The target is bacterial sortase: MKVYHGSSAVVNKPDIKFSRKNLDFGKGFYVTSYQEQAENWAKRKALRKGTAPIVSAYTLNEDFDRFQILRFEQDNKAWIDFVCACRSGKDIYRNYDIIIGSVANDKVYTAVDMYYRGIWDIERTLSEIKYYKMNDQYCLITQQFIDAKLLFIDSYEVAL

The starting nanobody, numbered sequentially along its chain: EVQLVESGGGVVQPGRSLRLSCAASGFTFSFATMHWVRQAPGKGLEWIGNISIGDLTNYNPSLKSLVTISRDDSTNTLYLQMNSLRAEDTAIYYCARAKNNTVTSDISRLAYWGKGTLVTVSS

Here is the predicted structure of the unmutated complex.
């Protein structure tokens, strides 16, 4: 399948040593199957850093048989609890080579934070997570997985 | 290879309780979401519930008060506790798992199934 990474530079050989901690699914290389989503990520980063918005494209080999995968198909309590744990710095994501699920947007972030702080219960939190635009994220956690399953295709600068 | 083996079925009187077991092998059990599904004679499949990572349970709303799903990761065993059994609970009971440790309540995503264990609720 074709996947995309939005950033300030071409990423032809992703290296998890340089990835950020405490993200939705922990420390890893993040891609999406939605080209527009990756372009939006690149534009946001470019605006913040004063850099060019770059999208890198890859083939993701979907034969995961030798690897540990976690896939969230629904934004439920299991997904919320997992994201909260990863953002708080817990290492539960290290059990897996790749984690797949929805992206937490700004409204989802607020709901997750209110739930984590104990101000909202699970029912309120789920009700505040409305229908969202089509999105996903693939967190590639291990370098072994990246090296085996992710093949760089090309890159381009996003037109503003 | 993934193997799922149900046990604990049999004939039971109405109003009694029964616990089913599912022995799992061929995958890391603690990473998976595990499901119970049943099929009454001449009926379609009915999803009972699942147990997800962090031992979070989800139940079919129509069965929620009658069943409890639990797991023991040290023995790779999934359990279904059924209480106050009725004649309509007569069914073949299956444990099942989706590919890729998928966290779902959608029965169509289940790829690995046991052979089932028959529960008959009869006087």
């Amino acid at each position: 399948m074709k996947v995309y990474h939005g950033s300030s530079a071409v990423v032809n050989k992703p290296d998890i040593k340089f990835s950020r901690k405490n993200l939705d699914f922990g420390k890893g290389f993040y891609v999406t199957s939605y080209q527009e989503q990756a372009e939006n990520w690149a534009k946001r980063k470019a605006l913040r850093k004063g850099t060019a918005p770059i999208v890198s494209a890859y083939t993701l080999n979907e034969d995961f048989d030798r690897f540990q995968i976690l896939r969230f198909e629904q934004d439920n309590k299991a997904w919320i609890d997992f994201v909260c744990a990863c953002r708080s710095g817990k290492d539960i994501y290290r059990n897996y080579d790749i984690i797949i699920g929805s992206v937490a947007n700004d409204k989802v972030y607020t709901a997750v934070d209110m739930y984590y702080r104990g101000i909202w219960d699970i029912e309120r939190t789920l009700s505040e997570i409305k229908y969202y635009k089509m999105n996903d994220q693939y967190c590639l956690i291990t370098q072994q997985f990246i090296d085996a399953k992710l093949l760089f295709i090309d890159s381009y600068e996003v037109a503003l | 290879e993934v193997q799922l083996v149900e046990s604990g079925g049999g004939v039971v009187q109405p109003g009694r309780s029964l616990r089913l077991s599912c022995a799992a092998s061929g995958f890391t059990f603690s990473f998976a979401t595990m499901h119970w599904v049943r099929q009454a004679p001449g009926k379609g499949l009915e999803w009972i519930g699942n147990i997800s990572i962090g031992d979070l349970t989800n139940y079919n709303p129509s069965l929620k008060s009658l069943v409890t799903i639990s797991r023991d990761d040290s023995t790779n065993t999934l359990y279904l506790q059924m209480n106050s059994l009725r004649a309509e609970d007569t069914a073949i009971y299956y444990c099942a798992r989706a590919k890729n440790n998928t966290v779902t309540s959608d029965i169509s995503r289940l790829a690995y199934w046991g052979k089932g264990t028959l529960v008959t609720v009869s006087s």

Nothing here is measured: all structures and effects on binding are computed predictions.

## Round 1

The binder's L56, in CDR2, rests against target A78. Its N101, in CDR3, touches target I69 and L70 and hydrogen-bonds to the I69 backbone. What follows from L to I at position 56 with N to T at position 101?

Prediction: The pair comes out behind the starting design, which remains the reference. No reliable pose emerges. Both new side chains branch near the backbone and may fit awkwardly, but their effects cannot be separated.

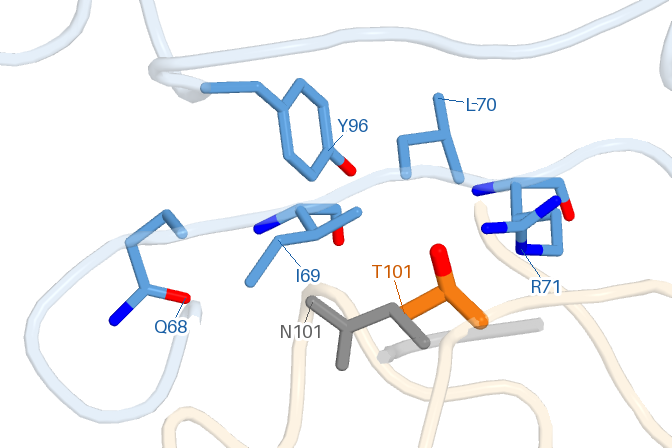
N to T at position 101, overlaid on the earlier pose near target I69 and L70, with the old side chain gray, the new orange and the target blue. Here and below, any dashes link polar atoms that lie close in one sampled model; only those that persist from model to model count as bonds in the text.

## Round 2

In CDR3, N100 lies against target I69. How does N to W at position 100 fare?

Prediction: It is computed to be unfavorable, and the binder's placement becomes uncertain. The loops, as they stand, may struggle to accommodate the large ring.

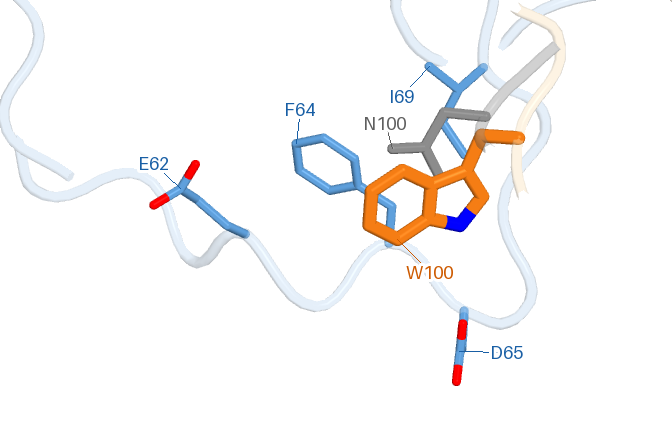
N to W at position 100, near target F64, D65 and I69.

## Round 3

I53 in CDR2 touches target F82, while R109 in CDR3 forms a salt bridge with target E73. What about I to E at position 53 with R to Y at position 109?

Prediction: The variant comes out behind, without a dependable pose. A charge beside an aromatic ring could be costly, as could removing the positive partner of E73.

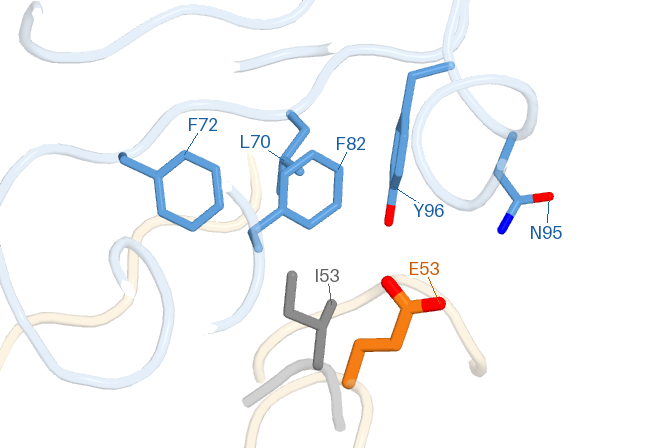
I to E at position 53, overlaid on the earlier pose near target F82 and Y96.

## Round 4

T33 in CDR1 has no consistent target contact, and the binder's N100 touches target I69. What if T to V at position 33 accompanies N to W at position 100?

Prediction: The combination is computed to be favorable and becomes the reference. W100 spreads across target F64, D65 and I69, while V33 grazes target L70. Elsewhere, binder I53, L56 and N58 gain contacts with target N95, F82 and N76, respectively.

Since tryptophan alone comes out behind, valine makes the difference in its presence, perhaps by helping the loops settle. Valine is not tested by itself.

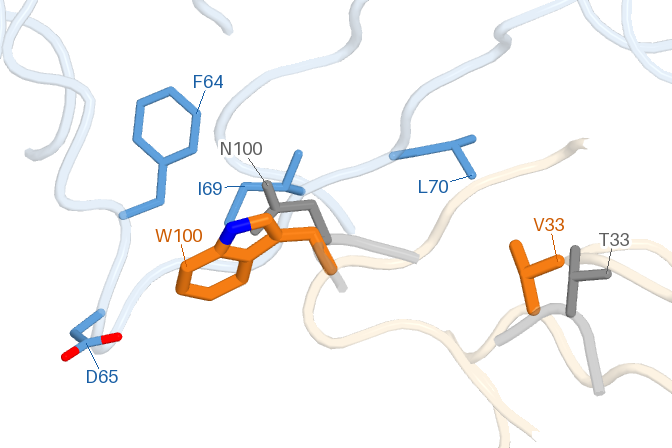
T to V at position 33 and N to W at position 100, with target F64, D65, I69 and L70.

## Round 5

T104 in CDR3 touches target E73 and hydrogen-bonds to it. What does T to A at position 104 do?

Prediction: It comes out far behind, and no trustworthy pose is found. Alanine lacks a hydroxyl, so the missing hydrogen bond is a likely cause.

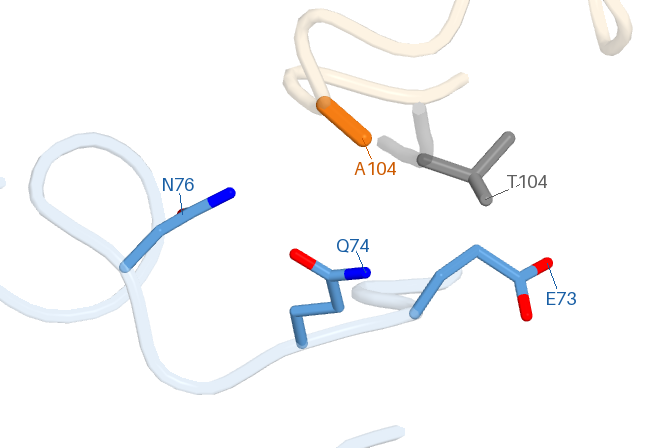
T to A at position 104, near target E73, Q74 and N76.

## Round 6

The binder's V33 brushes target L70, and K99 in CDR3 just reaches target D65. How do V to Y at position 33 and K to T at position 99 fare together?

Prediction: They are computed to be strongly unfavorable, leaving the binding geometry unresolved. Tyrosine may crowd the site, or the lysine's charge may be missed near D65.

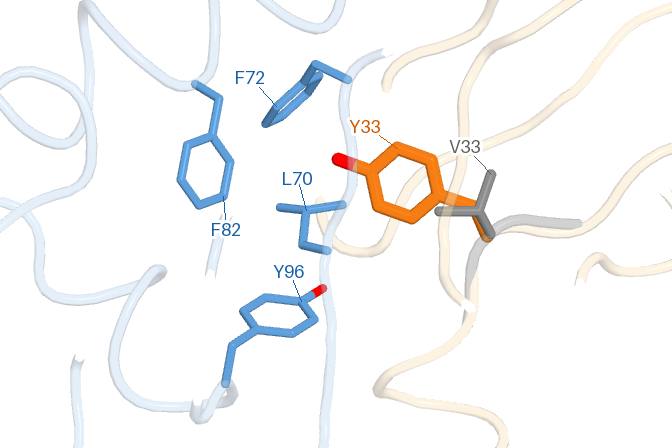
V to Y at position 33, near target L70, F72, F82 and Y96.

## Round 7

T57 in CDR2 makes only glancing contact with target K77 and A78. What comes of T to Q at position 57?

Prediction: The edit comes out behind the reference. Glutamine finds no lasting partner on the target, though losing such faint contacts hardly explains the result.

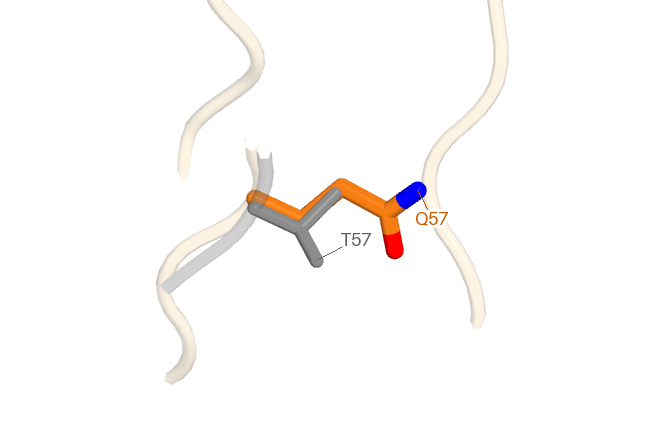
T to Q at position 57, with no target residue near enough to draw.

## Round 8

The binder's I53 now sits against target F82, I92, N95 and Y96. What is the effect of I to V at position 53?

Prediction: It is computed to be favorable, and V53 joins the reference. Valine keeps F82 and Y96 but loses the other contacts here. The contacts alone do not explain the gain; a smaller nonpolar group may sit more comfortably beside these rings.

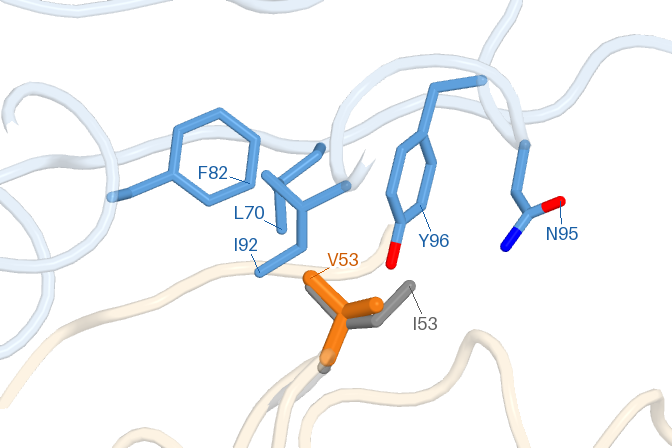
I to V at position 53, near target F82, I92, N95 and Y96.

## Round 9

The binder's L56 leans on A78, D81 and F82 of a target helix. How does L to W at position 56 compare?

Prediction: Tryptophan comes out far behind, and the binder cannot be placed with confidence. Its rigid ring is probably too bulky for the space leucine occupies.

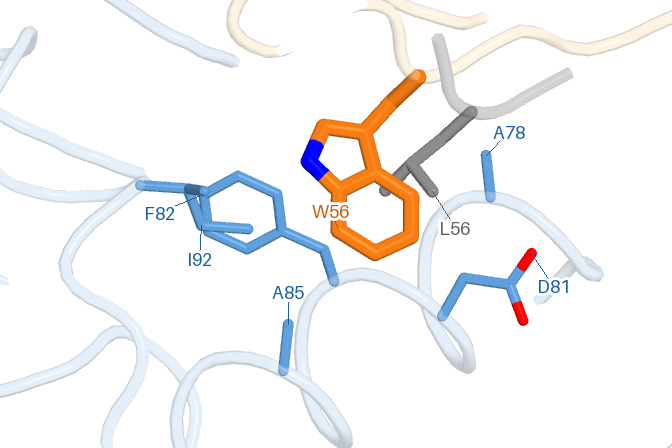
L to W at position 56, near target A78, D81 and F82.

## Round 10

The binder's N101 touches target L70 and hydrogen-bonds to the backbone of target I69 and R71. Its R109 pairs with target E73. What happens with N to T at position 101 and R to K at position 109?

Prediction: The pair is computed to be strongly unfavorable and yields no settled pose. Threonine may not reproduce asparagine's hydrogen bond, and lysine keeps arginine's charge without its broad bonding group. Either could be responsible.

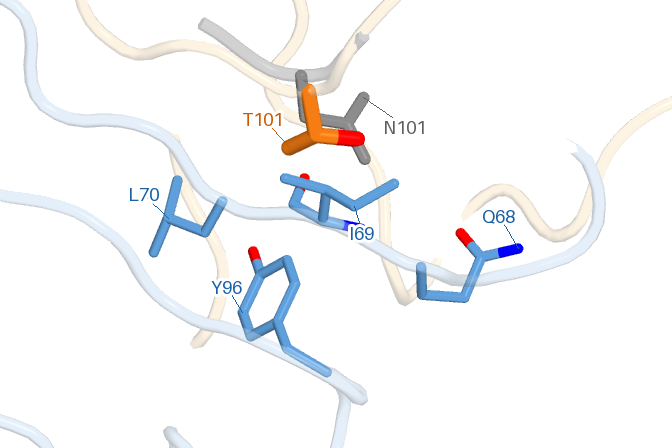
N to T at position 101, near target Q68, I69, L70 and Y96.

## Round 11

S52 in CDR2 skims target A78. Where does S to L at position 52 leave the design?

Prediction: It comes out ahead and becomes the reference. Leucine nestles against target F72 and A78, probably covering a nonpolar patch that the small, polar serine leaves unfilled.

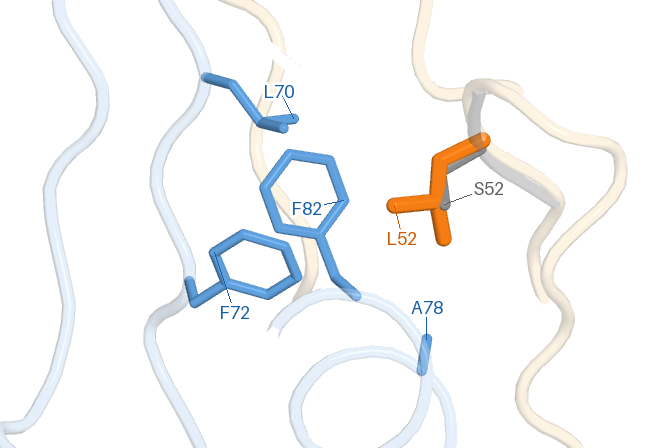
S to L at position 52, near target F72, A78 and F82.

## Round 12

N58 in CDR2 touches target N76 and A78 and hydrogen-bonds to the backbone of target K77 and A78. What does N to Q at position 58 bring?

Prediction: The edit is computed to be about neutral, so the reference keeps N58. Glutamine touches and hydrogen-bonds to target N76, while binder L52 and L56 lose contact with A78. The new bond may offset what is lost.

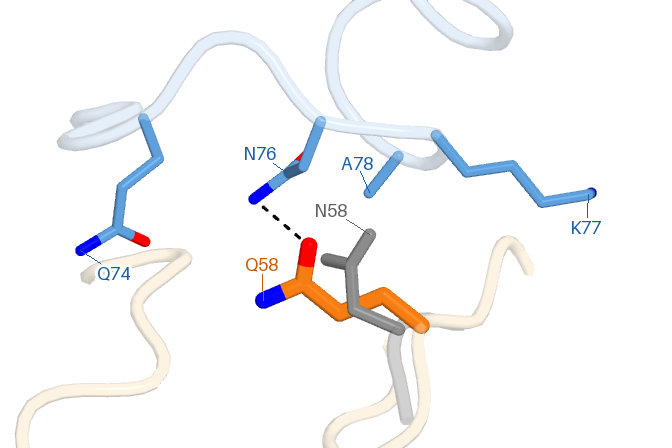
N to Q at position 58, near target N76, K77 and A78.

## Round 13

In the current reference, V53 touches target F82, I92 and Y96, while N101 engages the target strand from I69 to R71. What about V to F at position 53 with N to L at position 101?

Prediction: This variant comes out far behind, with no clear placement on the target. Phenylalanine may overfill its site, and leucine's side chain cannot hydrogen-bond, but this round does not separate those possibilities.

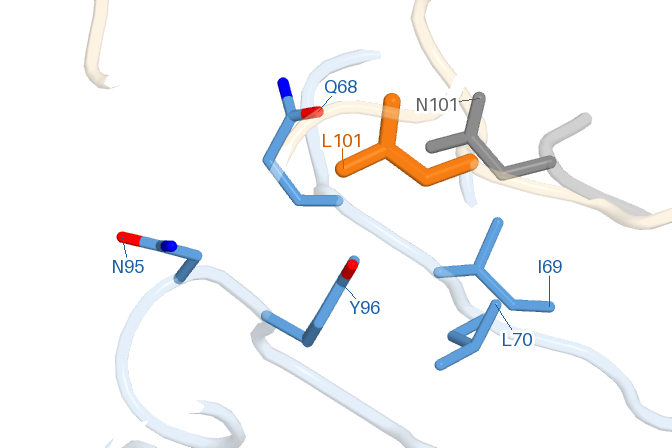
N to L at position 101, near target I69, L70, N95 and Y96.

## Round 14

F31 in CDR1 touches target Q68, N95 and Y96, and its backbone hydrogen-bonds to Y96. The binder's T57 grazes target K77 and A78. How do F to L at position 31 and T to W at position 57 fare?

Prediction: Together they are computed to be favorable, and both enter the reference. L31 preserves the phenylalanine's contacts, including the backbone bond, and W57 lies against target K77. An aromatic ring beside lysine is a plausible benefit, but neither edit can be credited alone.

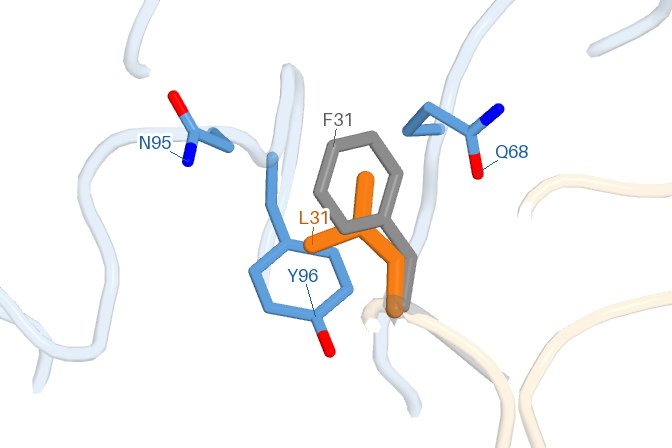
F to L at position 31, near target Q68, N95 and Y96.

## Round 15

The binder's N101 still touches target L70 and bonds to the backbone of target I69 and R71. What does N to L at position 101 do by itself?

Prediction: It comes out behind and is not kept. Leucine touches I69 and L70 and retains the backbone-to-backbone bond with R71, but the bond to I69 disappears. Nonpolar contact apparently does not make up for it.

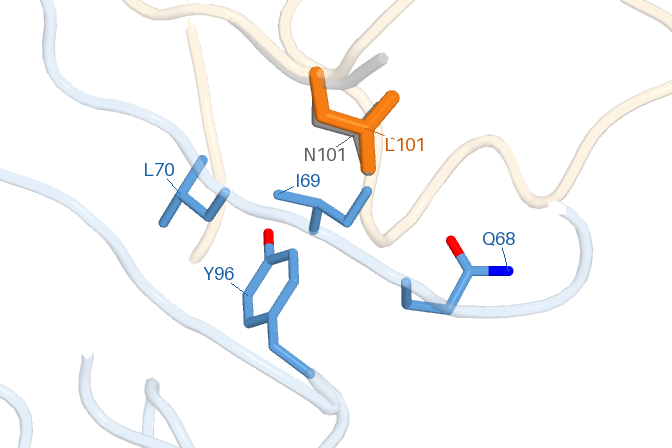
N to L at position 101, near target Q68, I69, L70 and Y96.

## What this target wants

The best design carries L31, V33, L52, V53, W57 and W100. It comes out far ahead of the start in the prediction, with a confidently modelled interface.

Its sequence: EVQLVESGGGVVQPGRSLRLSCAASGFTFSLAVMHWVRQAPGKGLEWIGNILVGDLWNYNPSLKSLVTISRDDSTNTLYLQMNSLRAEDTAIYYCARAKWNTVTSDISRLAYWGKGTLVTVSS

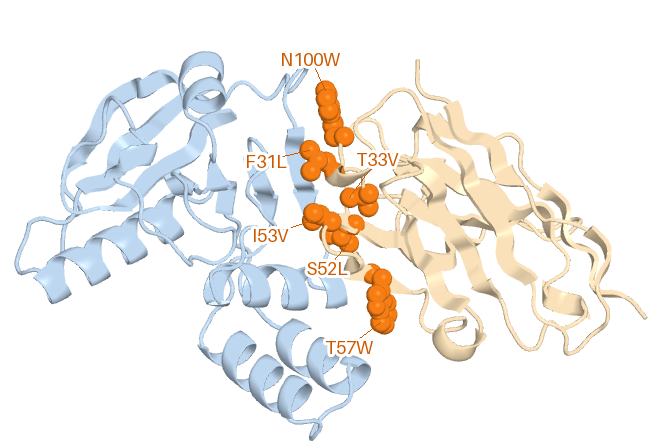
The whole final complex, with the target pale blue, the binder pale orange and side chains that differ from the start as orange spheres.

Along target residues 69 to 74, the predictions favor a CDR3 that supplies hydrogen bonds. Binder N101 and V103 pair with the target backbone, T104 and R109 meet target E73 with a hydroxyl and a positive charge, and S105 bonds to target Q74. The binder's W100 covers target F64, D65 and I69, but is favored only alongside V33 in these rounds.

Around target F72, A78, F82 and Y96, they favor modest nonpolar side chains in CDR2: L52, V53 and L56. Binder position 58 accepts either amide, asparagine or glutamine, and L31 and W57 are favored as a pair. Framework K64 adds a modelled salt bridge to target E123, which no edit tests.

The predictions argue against replacing the binder's N101, removing its hydroxyl at 104, or placing tryptophan at 56 or glutamine at 57. Aromatic rings at 33 or 53, a negative charge at 53 and replacements for R109 also look risky, though that evidence comes only from paired edits.